Scientist: A leucine in the middle of an exposed strand marks this site on the DUF2513 domain-containing protein from Lactococcus. The binder is a nanobody, numbered sequentially along its chain.

The target sequence is: MELTHNCALDIMLYLETNLKLNGNIDSVKLVKALNRYSETYVLYNISQLLNSGYISALALETLASTAYIITDITPAGHAYINDH

The starting nanobody is: EVQLLESGGGEVQPGGSLRLSCAASGFTFSSYGMSWYRQAPGKQREWVSTILSDGTTLYAESVKGRFTISRDNAKNTLYLQMSSLRAEDTAVYYCAKAESIRIIPSIIKVAIDYWGQGTLVTVKP

Predicted structure:
């Protein structure tokens, strides 16, 4: 399954700009910042970036939902950004 | 038997502060992550903050800069220091025991297996 270039890249660029050293960005913030995409589509792209090893996160599971707390962009993720 | 007992809730004015405590028993407290969640009337329970066994702290965007999670492993106690409280912070606050498992190198799953009974925080309008 291929990553979609527009949404995945927008997520990565947002993280590159906003993720501070020893900081984190949650998926709720990402969904709000990227409101030109549906919540489901943003979450799908976050999961694909995680599975591709481009970002690192905690997956917080509750009875009602799963949220991602993104903690880092990996070296492969930085390379992805540079290639696009 | 795992038990989690929250305390410290109450009524405060906007801009006020409260410190919540959660006394834990029935498991090796220092070996597990701990979380705070909250549930406002008519809303779903929402994540507030997590502290991992290594001391790493994480916060929901809505509380960053205002709330501080901490733990005292010698006392088996989890804390939430709340400041600059707002009306939207009114909720029942729940202490939660977390299980952490790395499922792939990029993802640590944090799942809640036990919940406390909750403590009510009311921020007056």
């Amino acid at each position: 399954m291929e990553l979609t270039h527009n949404c995945a890249l927008d997520i990565m660029l947002y993280l590159e700009t906003n993720l501070k050293l020893n900081g984190n960005i949650d998926s709720v913030k990402l969904v709000k910042a990227l409101n030109r995409y549906s919540e489901t589509y943003v979450l799908y792209n976050i999961s694909q970036l995680l599975n591709s090893g481009y970002i690192s996160a905690l997956a917080l599971e509750t009875l009602a939902s799963t949220a991602y707390i993104i903690t880092d962009i990996t070296p492969a993720g930085h390379a992805y950004i540079n290639d696009h | 038997e795992v038990q989690l007992l929250e305390s410290g809730g109450g009524e405060v004015q906007p801009g006020g502060s409260l410190r919540l405590s959660c006394a834990a028993s029935g498991f090796t407290f220092s070996s597990y992550g701990m979380s705070w969640y909250r549930q406002a009337p008519g809303k779903q329970r929402e994540w507030v903050s997590t502290i991992l066994s290594d001391g790493t702290t994480l916060y929901a965007e809505s509380v960053k800069g205002r709330f501080t999670i901490s733990r005292d492993n010698a006392k088996n106690t989890l804390y939430l220091q709340m400041s600059s409280l707002r009306a939207e912070d009114t909720a029942v606050y729940y202490c939660a025991k977390a299980e952490s498992i790395r499922i792939i190198p990029s993802i640590i799953k944090v799942a809640i297996d036990y919940w406390g009974q909750g403590t009510l925080v009311t921020v007056k309008p």

How do they meet?

Colleague: That leucine is target L58. The binder's CDR3 runs alongside it, pairing backbone to backbone with target A57, A59 and E61, while CDR2 and framework residues cover the neighboring surface. Every structure, gain, loss and neutral result here is a computed estimate, not a measurement.

Scientist: Call the best design so far the template. What happens with Y59F in CDR2, where the tyrosine only grazes target N24?

Colleague: It is computed to be neutral, so the template stays. F59 grazes the same residue, suggesting that the hydroxyl adds little here.

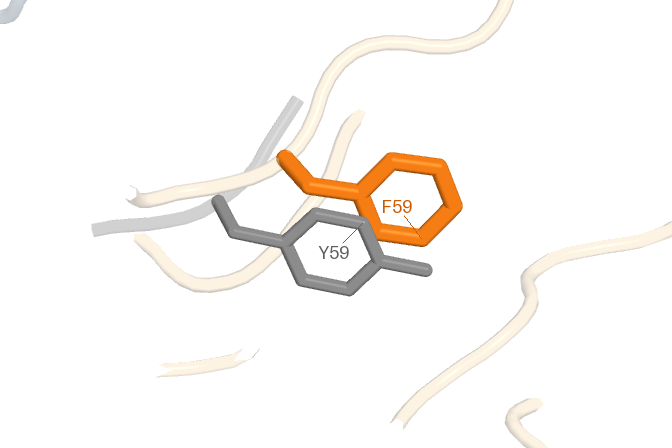
Binder Y59F, with the old side chain gray and the new one orange; target residues, blue in close-ups, are too distant to be drawn. Here and below, any dashes link polar atoms that lie close in one sampled model; the text counts only contacts that most of the models share.

Scientist: In CDR3, I108 makes backbone hydrogen bonds with target A57 and A59 and rests against target L58. What about I108L?

Colleague: That is a predicted gain, and the mutant becomes the template. L108 has the same partners, so the contacts don't explain it. Moving the side chain's branch away from the backbone may simply ease the fit.

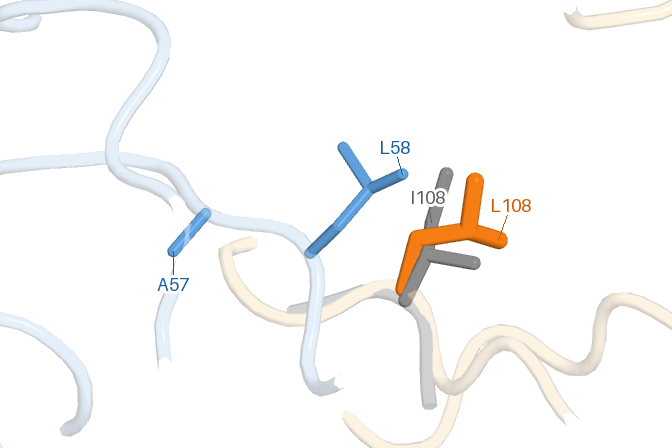
Binder I108L beside target A57 and L58.

Scientist: Its neighbor I107 leans on L50, in a target helix. How does I107L fare?

Colleague: It is computed to be favorable and is carried forward. L107 keeps target L50 and also reaches target A57, L58, A59 and Y68. Leucine's shape probably fits the largely nonpolar space between helix and strand better.

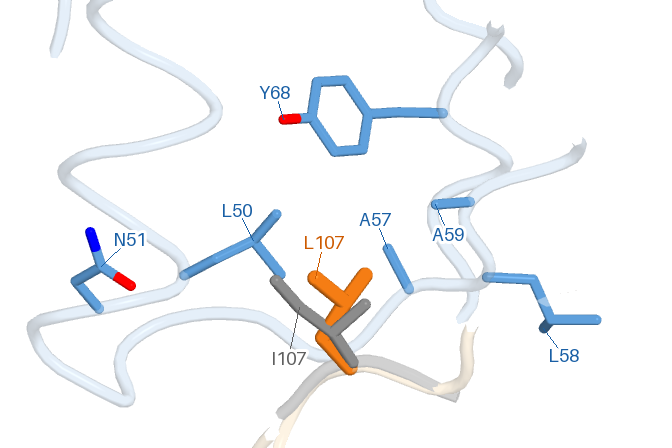
Binder I107L among target L50, N51, A57, L58, A59 and Y68.

Scientist: And L52V, in CDR2, where the leucine lies against target L58?

Colleague: A large predicted loss, so L52 stays. V52 has no stable contact with the target. Binder L58 also loses target N24, and binder E61 loses its packing and salt bridge with target K29. Valine may be too short to reach the strand, letting this side of the binder shift.

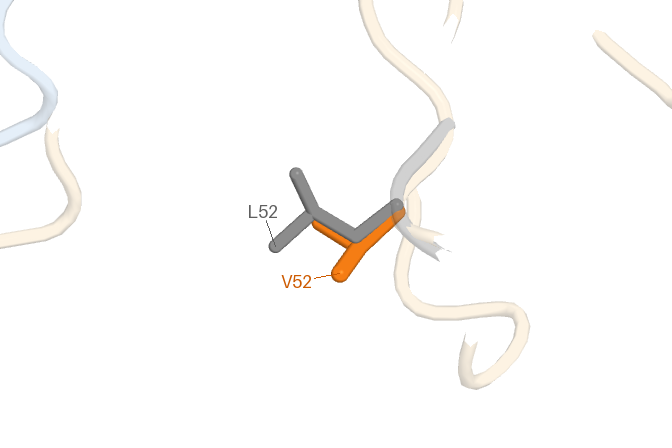
Binder L52V, with the old binder overlaid on the new pose and no target residue near enough to draw.

Scientist: K109 in CDR3 lies against target E61 and forms a salt bridge with it. What does K109R do?

Colleague: The prediction is essentially unchanged, and the template keeps lysine. Arginine makes the same contacts, so either positive side chain seems to suit that glutamate.

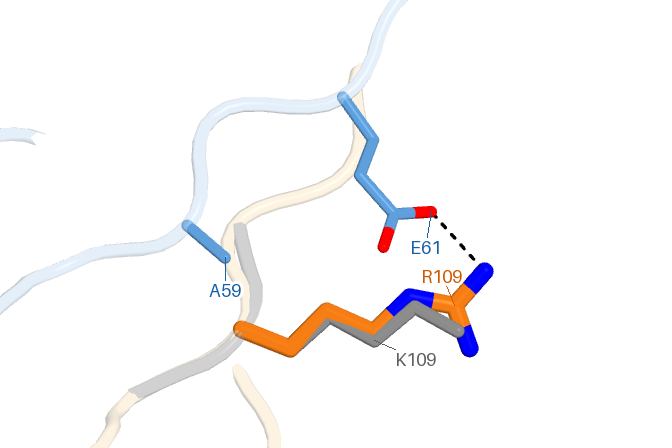
Binder K109R with target A59 and E61.

Scientist: Take L58Y/L107S. Binder L58, in CDR2, touches target N24, L58 and I69, while binder L107 sits between the target's helix and strand.

Colleague: The pair is computed to be strongly unfavorable and is dropped. Binder Y58 keeps the leucine's partners, but S107 only skims target L50, I55, S56 and A57. Binder L52 comes off target L58, and hydrogen bonds from binder Y59 to target N24 and binder S106 to target L50 disappear. A small polar serine plausibly leaves the nonpolar space unfilled, though neither substitution is isolated.

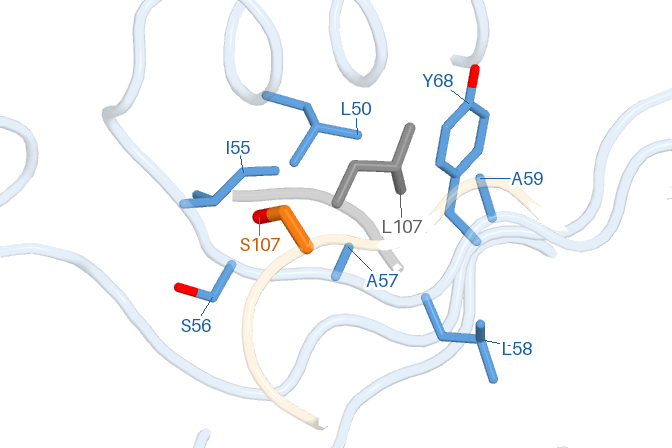
Binder L107S with target L50, I55, S56, A57, L58, A59 and Y68.

Scientist: What about I104S/S106N in CDR3? I104 brushes target L50 and N51. S106 hydrogen-bonds to the backbone of target L50 and pairs its own backbone with target A57.

Colleague: Together they give a predicted gain, and both enter the template. N106 keeps those bonds, adds one to the backbone of target I55, and rests on target S56. Binder S104 makes no lasting contact, and L107 loses target Y68. Asparagine's longer amide may bridge backbone groups that serine cannot span, but removing a little-used hydrophobic side chain at 104 could also help.

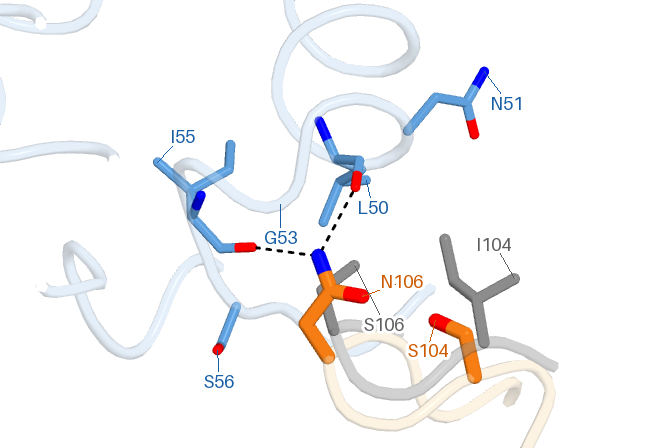
Binder I104S/S106N near target L50, N51, G53, I55 and S56.

Scientist: In this template, binder L107 rests on target L58. How does L107M compare?

Colleague: It is computed to be unfavorable, so leucine remains. M107 touches target L50 instead. Methionine is also hydrophobic, but its flexible, unbranched chain may fill the space less snugly.

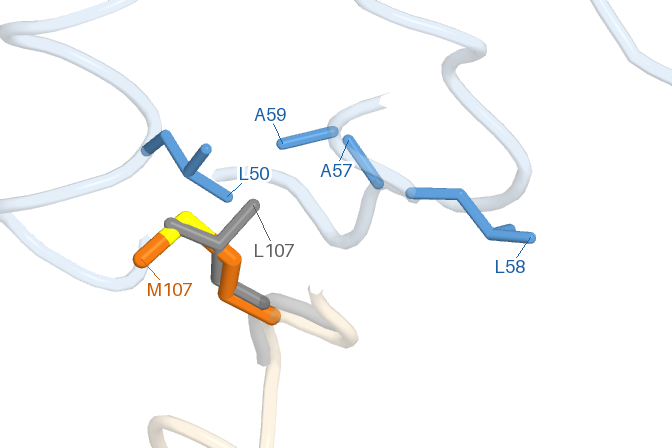
Binder L107M with target L50, A57, L58 and A59.

Scientist: And L108F? The binder's leucine pairs with the strand backbone and contacts target L58.

Colleague: The predicted loss is large, and the template stands. F108 keeps its backbone bonds but no longer sits against target L58. Binder L107 regains target Y68, yet binder I112 loses its backbone bond with target E61, and framework W115 leaves target T62. The ring is probably too bulky here, disturbing the pairing farther along.

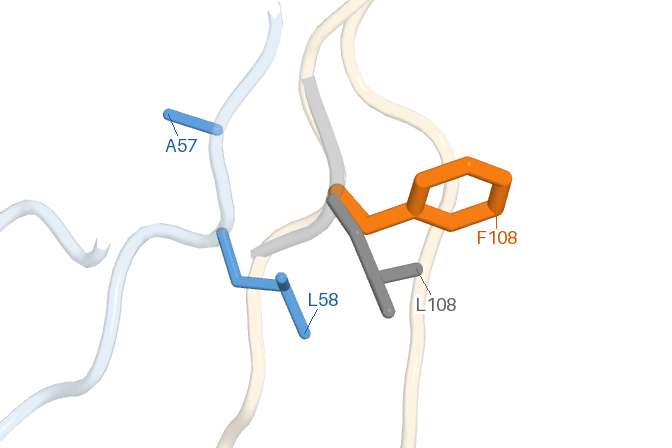
Binder L108F beside target A57 and L58.

Scientist: Consider N106V/V110Y. Binder N106 bonds to the backbone of target L50 and I55. V110, also in CDR3, covers target L58 and L60 and pairs with target A59 and E61.

Colleague: This mutant is computed to be strongly unfavorable and is not kept. Both positions retain their strand pairing. V106 still touches target S56, but its side chain cannot hydrogen-bond, and Y110 keeps target L60 while losing L58. Binder Y59 also loses its bond to target N24. Lost polar bonds, an oversized ring, or both could be responsible.

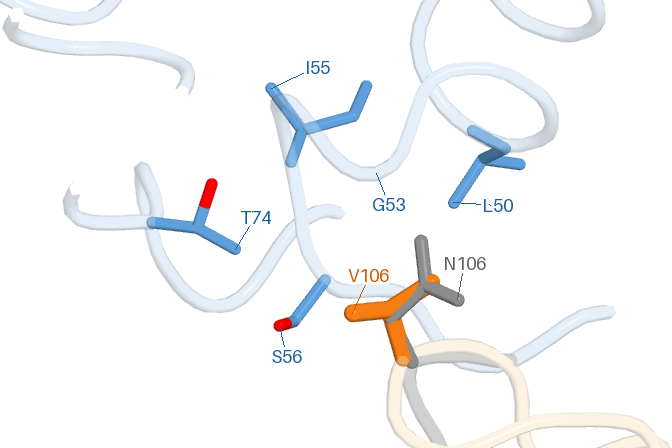
Binder N106V with target L50, G53, I55, S56 and T74.

Scientist: What about L58F/K109R? Binder L58 contacts target N24, L58 and I69, and K109 has its salt bridge to target E61.

Colleague: A predicted gain, making this the new template. Binder F58 lies on target L58 and T71, and R109 keeps the salt bridge. In the framework, E61 gains a hydrogen bond to the backbone of target N24, while K64 moves its bond from that backbone to target N22's. Packing is lost between binder L52 and target L58, and between binder E61 and target K29. Since K109R alone is neutral in an earlier template, the ring's fit across the strands is the likelier cause, though the substitutions may cooperate.

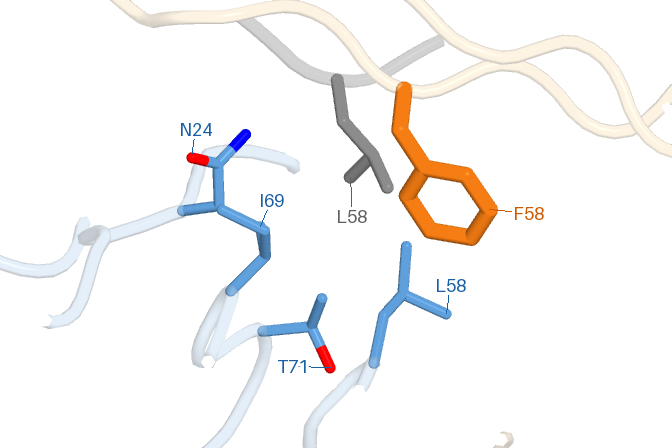
Binder L58F with target N24, L58, I69 and T71.

Scientist: Binder L107 now touches target L50 and A57. What follows from L107D?

Colleague: It brings a predicted loss and is set aside. D107 holds only target L50. Binder F58 also loses target T71, and K64 its bond to target N22. A carboxylate likely pays for shedding water against this nonpolar patch.

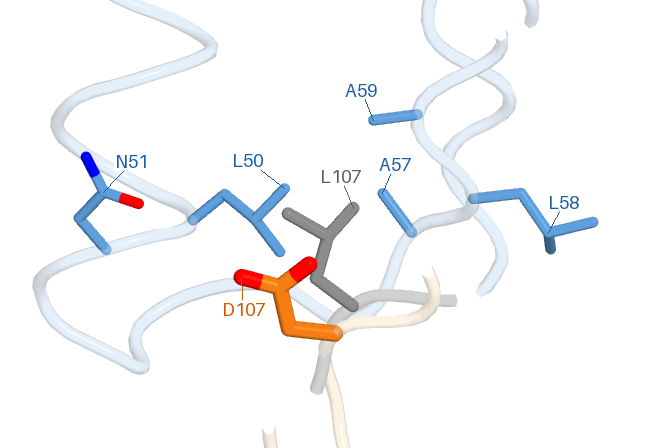
Binder L107D among target L50, N51, A57, L58 and A59.

Scientist: How about Y59F/I112F? Binder Y59 now bonds through its backbone to target N24. I112, in CDR3, pairs with the backbone of target E61 and touches target T62.

Colleague: The combination is computed to be unfavorable, leaving the template as it is. F112 keeps the backbone bond but trades target T62 for L60, and F59 merely brushes target N24 and D26. Binder W47 and F58 pick up contacts, but binder E61 and K64 lose their bonds to the target loop, and L107 loses target A57. The earlier neutral Y59F points toward the bulk of F112, although Y59 has a bond to lose in this template.

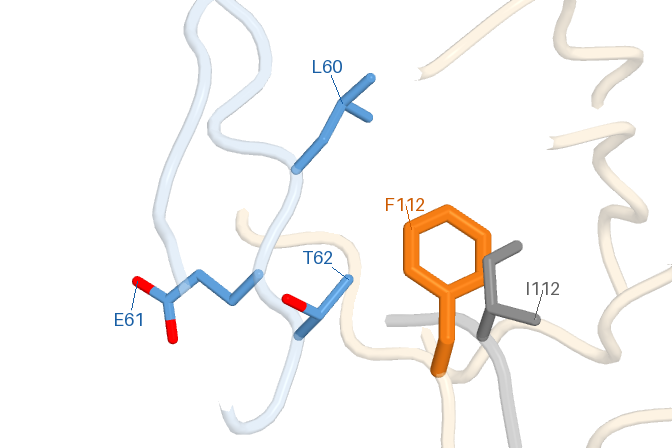
Binder I112F with target L60, E61 and T62.

Scientist: And V110K? The binder's valine pairs with target A59 and E61 and sits against target L60.

Colleague: That is a large predicted loss, so valine stays. The mutant cannot be placed reliably on the target, leaving no contacts to interpret. A long, charged side chain is presumably hard to accommodate beside the strand's leucines.

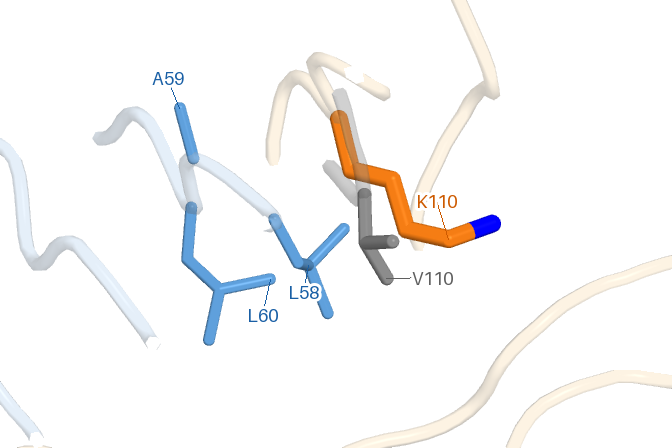
Binder V110K with target L58, A59 and L60.

Scientist: What does L107G do, at the binder leucine touching target L50 and A57?

Colleague: It is computed to be strongly unfavorable, and leucine is retained. G107 hardly reaches either residue, and neighboring N106 loses its bonds to target L50 and I55. Glycine removes the packing and probably loosens the loop as well.

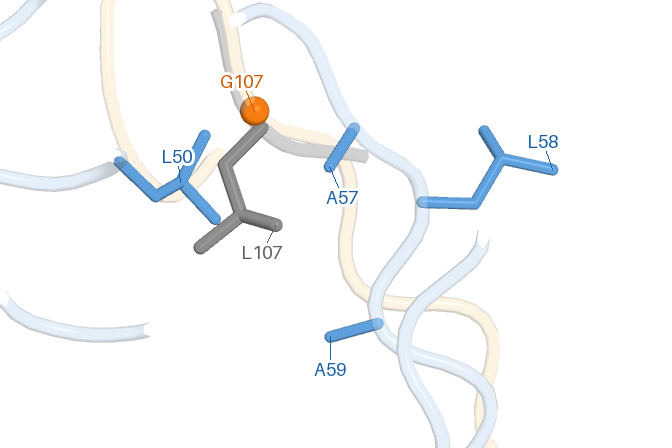
Binder L107G with target L50, A57, L58 and A59.

Scientist: And N106I? The binder's asparagine bonds to the backbone of target L50 and I55, touches target S56 and pairs with target A57.

Colleague: The result is a predicted loss, so the template keeps asparagine. I106 preserves the pairing and touches target G53 and S56, but the side-chain hydrogen bonds are gone. Elsewhere, the binder gains contacts with target D26 and I69, while losing bonds to the backbone of target N22 and N24 and the contact between its L107 and target A57. Nonpolar contact apparently cannot replace the amide's bonds.

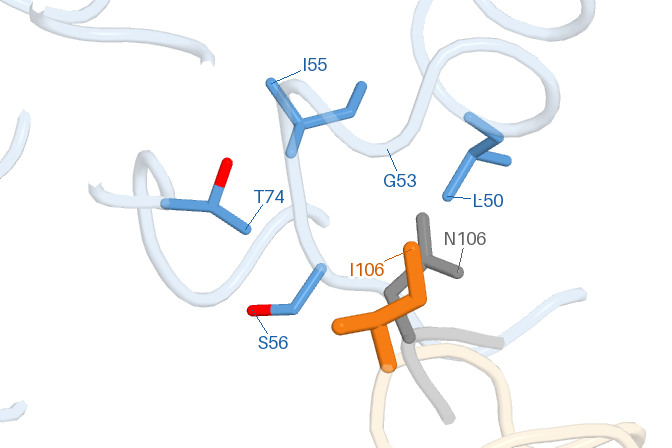
Binder N106I with target L50, G53, I55, S56 and T74.

Scientist: Which design comes out best overall?

Colleague: The one carrying L58F/I104S/S106N/I107L/I108L/K109R. It shows a large predicted gain over the start, with a confidently modelled interface.

Its sequence is: EVQLLESGGGEVQPGGSLRLSCAASGFTFSSYGMSWYRQAPGKQREWVSTILSDGTTFYAESVKGRFTISRDNAKNTLYLQMSSLRAEDTAVYYCAKAESIRISPNLLRVAIDYWGQGTLVTVKP

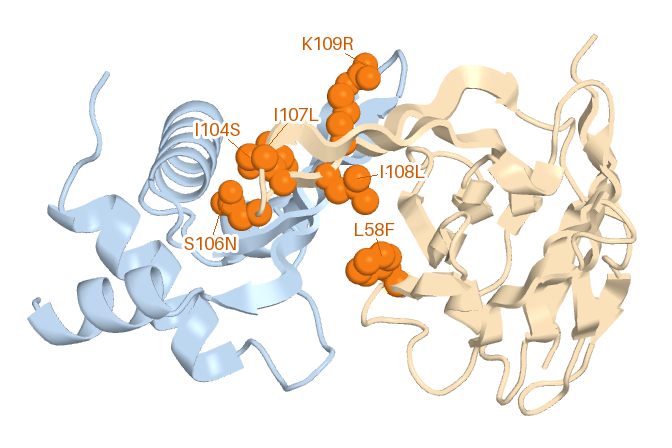
The whole final complex, with the target pale blue, the binder pale orange and side chains that differ from the start as orange spheres.

Scientist: So what does this target want from a binder?

Colleague: The predictions favor a CDR3 that pairs with the target strand through the backbones of binder residues 106, 108, 110 and 112. Along it, they favor asparagine at 106 to bond with exposed target backbone, leucine at 107 between helix and strand, leucine at 108 against target L58, and a compact valine at 110 by target L60. Lysine or arginine at 109 can meet target E61, and isoleucine at 112 is the better-supported choice by target T62.

In CDR2, they favor leucine at 52 and probably phenylalanine at 58. Framework Y37, W47 and W115 supply further packing, while binder Y59, E61 and K64 hydrogen-bond to the target loop at N22 and N24.

The predictions disfavor charge at binder 107 or 110, glycine or methionine at 107, a nonpolar side chain at 106, valine at 52, and a bulky ring at 108. Along this strand, they reward a matching shape more than hydrophobicity alone.